Mutating a minibinder against a Bacteroidia dehydratase

The target was 3-hydroxyacyl-ACP dehydratase from Bacteroidia, with this sequence: MLLNKLYTYEQVESELPSTLKFKVSINAGHEIFEGHFPGNPITPGVCQMEMVKEILSDHLSQDLFFNSISDMKFISMWEPKESELVFVDIAHKMTEDVYKINAKIYGESTVYFKLKGNANVSE

The starting design was a 64-residue minibinder: EFKIEFDFKSKPFFEQALYYLRFFGKDEEIVKEFEKAVKELKEGEDEEEVAQALFRILLKFLRQ

Backbone model:
Amino acid sequence: MLLNKLYTYEQVESELPSTLKFKVSINAGHEIFEGHFPGNPITPGVCQMEMVKEILSDHLSQDLFFNSISDMKFISMWEPKESELVFVDIAHKMTEDVYKINAKIYGESTVYFKLKGNANVSE
Amino acid sequence: EFKIEFDFKSKPFFEQALYYLRFFGKDEEIVKEFEKAVKELKEGEDEEEVAQALFRILLKFLRQ
């Protein structure tokens, strides 16, 4: 689990209907950056995907897992030392026991990551 | 200055995923098999079927 080790979050007011907005602080000193990459921390793509799942899971108090991803794009490199604070928007909709998720990780003028996927509740 | 864009069915994504699995993963045999598949993944061509299979394997590992 990355939450409270790689990053922390807090919910903030969303300007968009039906979209949750979170402010995320990333720990640029986390050990995962020692090999990714020495002297030049860059947030791994899987960490960004897992961050969306972990935040939504924690927010809903449900154990979610992605069963499929229909689209996921890494638009700009997220350098944690350059952008320690980012925003995460998560829109989710439950349909037939599956969450359809649309998420974005972005800074003030930069979009880092976009995701569209489906998640189930783990049992 | 220029944005670097790649999607989740690309070799760069799977190389980052391999690093993640090594960092958190305990099953060395599965990580080695994943690594071999990622190294053999070629750009362009119809690697989409292979990339999709790799991604499904990744999702299973992330679920634990």

All structures and outcomes described here were predicted by computer rather than measured.

The first variant, E1Q/F2L, ranked about level with the starting design, which remained the running best. Neither position, in the binder's opening loop, had made steady contact. Now Q1 hydrogen-bonded to target S83 and Y112, and binder L2 grazed target S76 and M77, but these new contacts brought no net advantage.

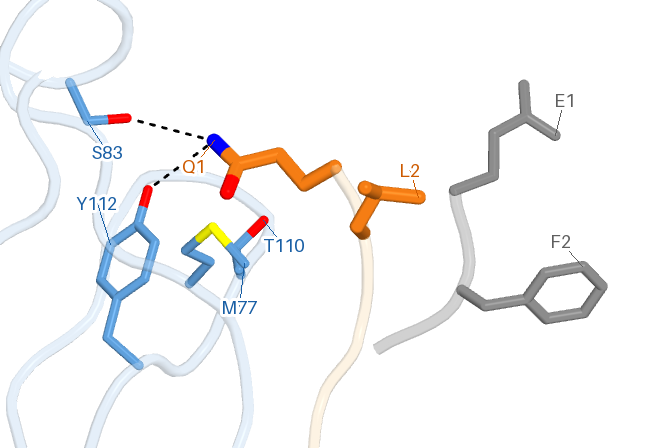
E1Q/F2L, with old side chains in gray overlaid on the new pose, new ones in orange, and target M77, S83, T110 and Y112 in blue. Here and below, any dashes link polar atoms that lie close in one sampled model; only those that persist from model to model count as bonds in the text.

F13L, in the first helix, was predicted to weaken binding greatly. The phenylalanine had rested against target G45, V46, M72 and F74, and with leucine the binder could not be placed reliably. This largely nonpolar patch probably needed the broad ring to fill it.

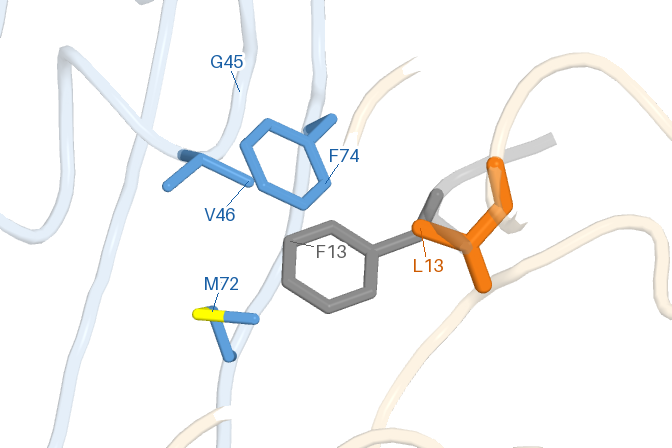
F13L beside target G45, V46, M72 and F74.

F2L/K9E came out ahead in the prediction and became the running best. Both loop positions had lacked steady contacts; now binder L2 lay against target I69, and E9 brushed target M77. The binder's strand also changed register, meaning that it slid along the target's strand to pair with different residues. Backbone hydrogen bonds now joined binder K3 to target S70 and M72, and binder E5 to target M72 and F74. That pairing may explain the gain, though neither mutation could be credited alone.

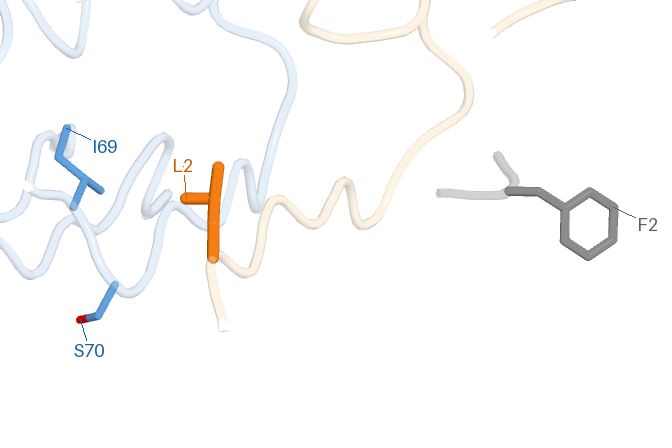
F2L, overlaid on the new pose, with target I69 and S70.

F8I/R63M ranked far worse than the running best. Binder F8, in the loop after the strand, had covered target F74, I75, S76 and M77, whereas isoleucine found no lasting contact, and the strand pairing changed. In the third helix, M63 met target F65 as arginine had. Losing the ring therefore seemed the likelier cause, although the mutations were not separated.

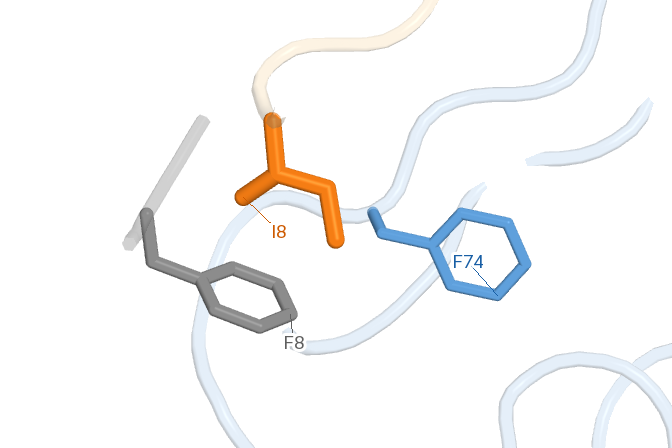
F8I, overlaid on the new pose, with target F74.

E5N/V38L was expected to reduce affinity. Binder position 38, in the second helix, had no steady contact before or after. On the strand, N5 lost the backbone bonds that glutamate had made with target M72 and F74. Asparagine generally suits strands poorly, which may have loosened the pairing.

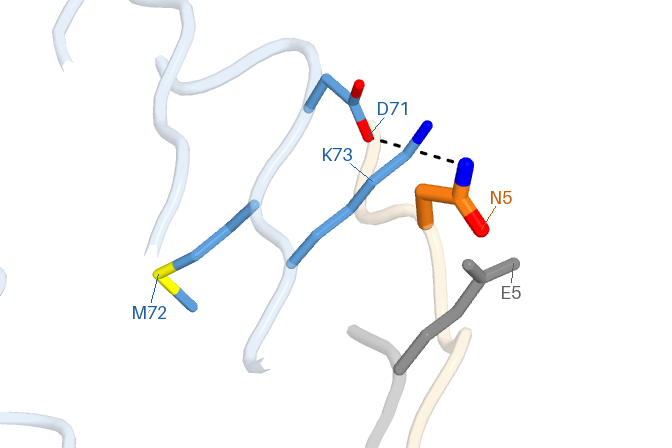
E5N, overlaid on the new pose, with target D71, M72 and K73.

E1Q alone left predicted binding essentially unchanged and was not kept. Either residue only skimmed target S70, so the side-chain charge at the binder's tip seemed to matter little.

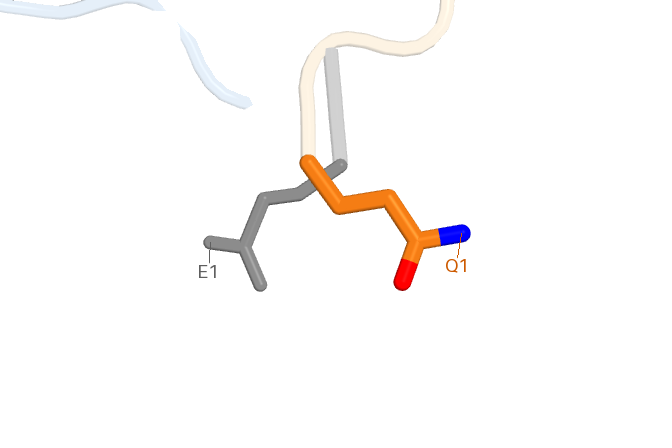
E1Q, with no target residue near enough to be drawn.

I4L/F55Q was expected to hurt badly. F55, in the binder's third helix, had leaned on target M49, I69 and M72, and polar glutamine made no steady contact with this greasy surface. Binder residue 4 moved from target M72 and F74 to I75 and M77, and K3 lost its backbone bonds. Either mutation could have been responsible.

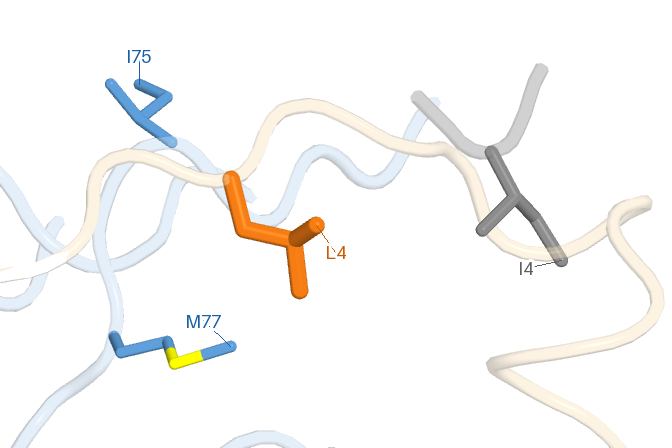
I4L, overlaid on the new pose, with target I75 and M77.

K3M/L62E fell far behind in the prediction. On the binder's strand, M3 no longer bonded to target S70 and M72. In the third helix, L62 had nestled against target V46 and E50, and glutamate put a negative charge beside that same acidic E50. Repulsion and lost pairing plausibly both contributed.

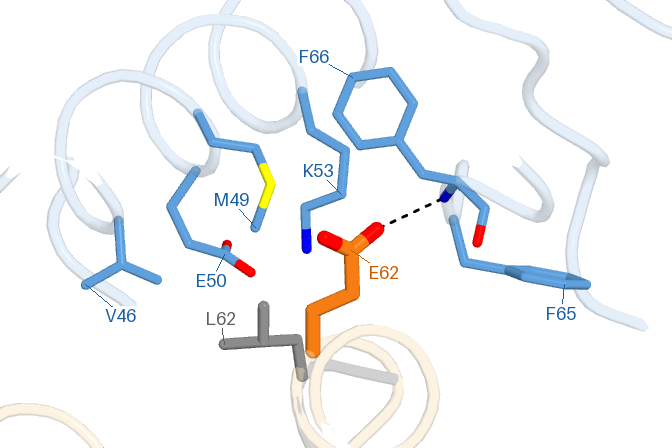
L62E among target V46, M49, E50, K53, F65 and F66.

L2V was predicted to weaken binding sharply. Leucine had reached target I69, but the shorter valine only grazed target S68, and binder K3 lost its backbone bonds to target S70 and M72. Since the bulkier phenylalanine had not engaged I69 in the starting design either, leucine's particular shape may have helped hold the strand in register.

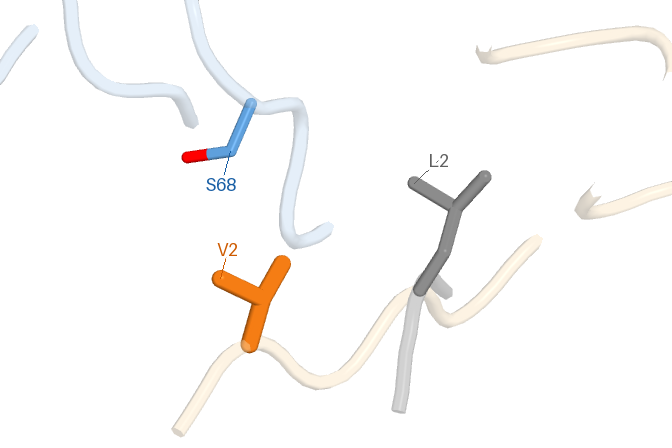
L2V, overlaid on the new pose, with target S68.

F55M was expected to enhance affinity, and it joined F2L/K9E in the running best. Methionine kept the contact with target I69 but gave up M49 and M72, while nearby binder L59 gained target S68 and I69. A flexible, still nonpolar side chain perhaps let the third helix settle more comfortably, even though that residue itself touched less.

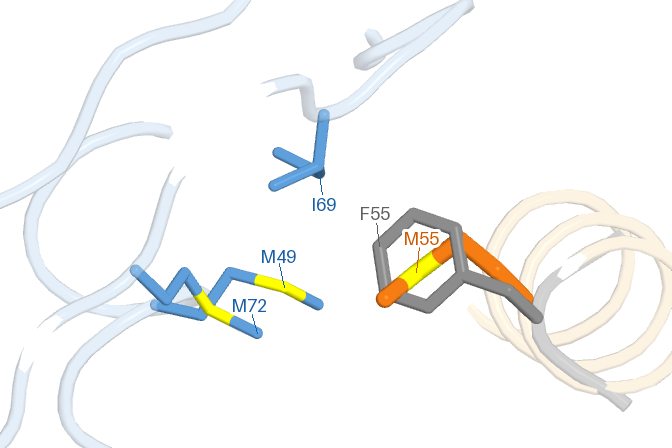
F55M beside target M49, I69 and M72.

A17S, in the first helix, ranked worse than this new running best. Both residues made only glancing contact with target V46, so the contacts did not explain the loss. Serine's polarity or weaker preference for helices might have been the reason.

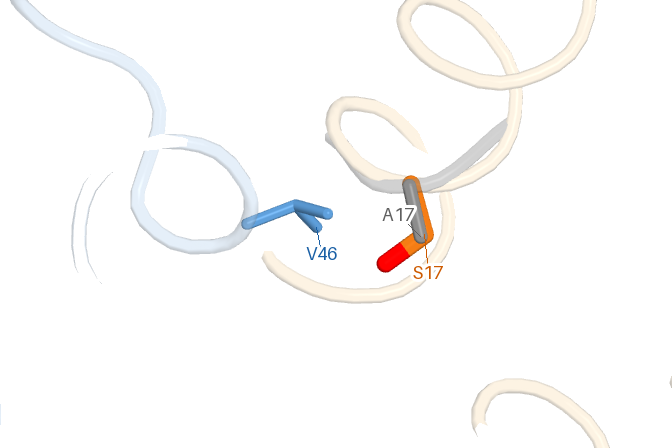
A17S beside target V46.

E1L/K3Y was expected to reduce affinity substantially. Neither new residue held a steady contact. The backbone bonds from binder position 3 to target S70 and M72 vanished, as did those from binder E5 and D7 to target F74, suggesting that the disturbance ran the length of the strand.

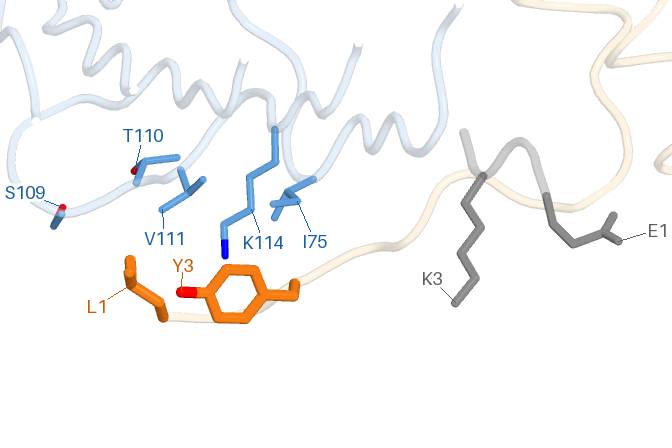
E1L/K3Y, overlaid on the new pose, with target I75, S109, T110, V111 and K114.

I4M came out far behind in the prediction. Isoleucine had sat against target M72, while methionine merely brushed target I69 and S70. The strand slipped, so that binder D7 bonded to target M72 and binder L2 and K3 lost their partners. Isoleucine branches close to the backbone, a shape that favors strands and may have steadied this register.

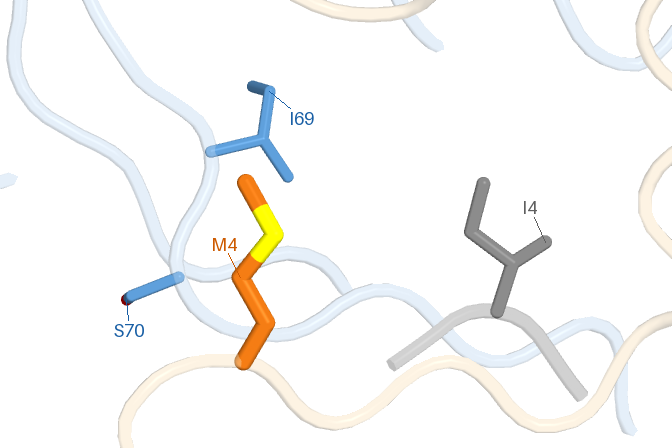
I4M, overlaid on the new pose, with target I69 and S70.

E1Q/I4M was predicted to weaken binding. Binder Q1 had no lasting contact, and residue 4 again left target M72. Binder E5 now paired with target S70, and binder D7 with target M72. The resemblance to I4M alone pointed to methionine as the cause of the slip.

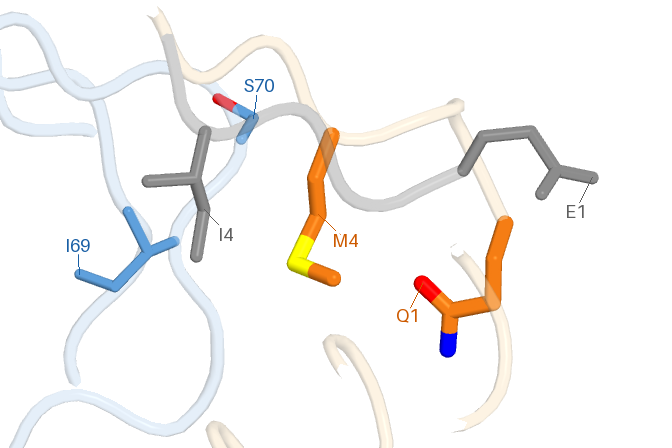
E1Q/I4M, overlaid on the new pose, with target I69 and S70.

E1Q/K3H ranked on a par with the running best and was not carried forward. Q1 just skimmed target S70, while H3 preserved the backbone bonds to target S70 and M72 and added a hydrogen bond to target D71. Lysine itself thus appeared dispensable, provided that the pairing survived.

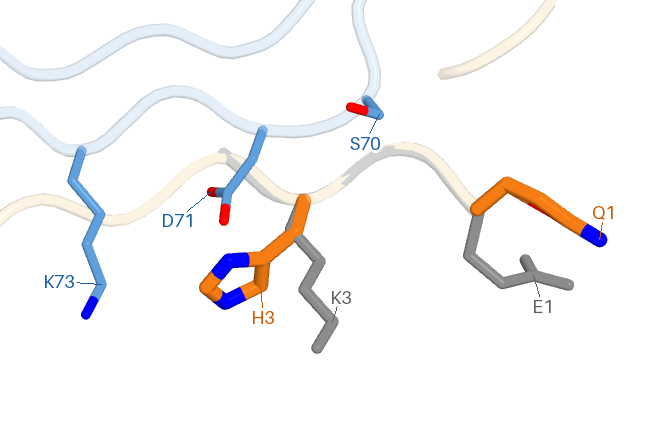
E1Q/K3H beside target S70, D71 and K73.

K3H/I4M was expected to hurt. This time histidine lacked the backbone bonds and only grazed target S70, M4 lost target M72, and binder E5 and D7 took over the pairing with those residues. Every variant carrying I4M had shifted similarly, which again implicated methionine.

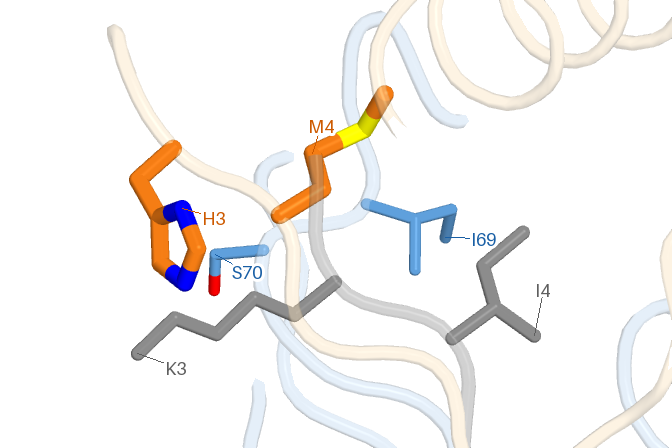
K3H/I4M, overlaid on the new pose, with target I69 and S70.

E5N by itself ranked far worse than the running best. Asparagine lay against target D71 instead of bonding to the backbone of target M72 and F74, and binder L2 and K3 lost their former partners too. A side chain could evidently matter even where the contacts ran through the backbone, presumably by shaping the strand.

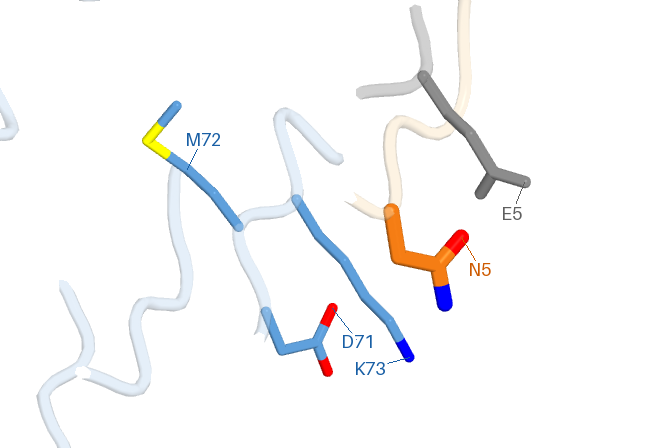
E5N, overlaid on the new pose, with target D71, M72 and K73.

E29K made no appreciable difference to predicted binding and was not retained. Neither side chain at this second-helix position steadily touched the target, which probably explains why reversing the charge was tolerated.

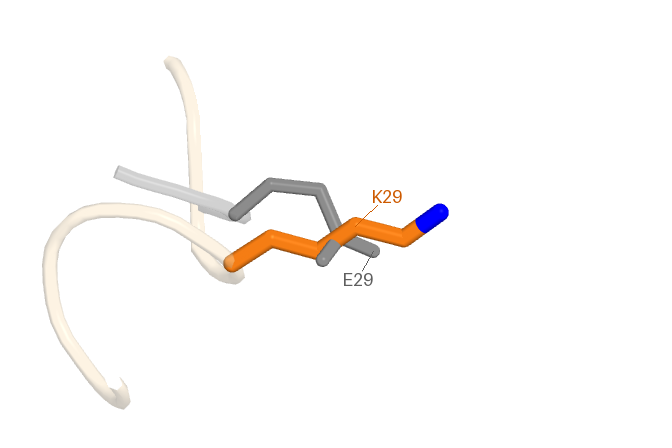
E29K, with no target residue near enough to be drawn.

The best design overall carried F2L/K9E/F55M and ranked far better than the start, with a confidently predicted interface. Its sequence was: ELKIEFDFESKPFFEQALYYLRFFGKDEEIVKEFEKAVKELKEGEDEEEVAQALMRILLKFLRQ

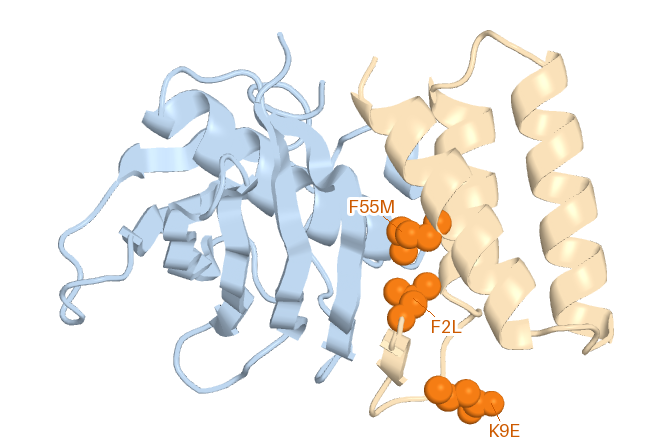
The final complex, with the target in pale blue, the binder in pale orange and the F2L/K9E/F55M side chains as orange spheres.

What, then, did this target want? The predictions favored a binder strand paired through K3, E5 and D7 with the backbone of target S70, M72 and F74, with D7 also forming a salt bridge to target K73. Along that stretch of the binder, they preferred leucine at position 2, lysine or histidine at 3, isoleucine at 4 and glutamate at 5.

They also favored nonpolar cover beside the strand: phenylalanine at binder position 13 and probably at 8, methionine at 55 against target I69, and probably leucine at 62 against target V46. Binder Y19, Y20 and F23 added aromatic contacts around target I32, though no variant tested them.

The predictions argued against smaller side chains at binder positions 2 and 13, methionine at 4, asparagine at 5 and serine at 17. Less certainly, because these came only in paired mutations, they also disfavored tyrosine at 3, a polar residue at 55 and a negative charge facing target E50.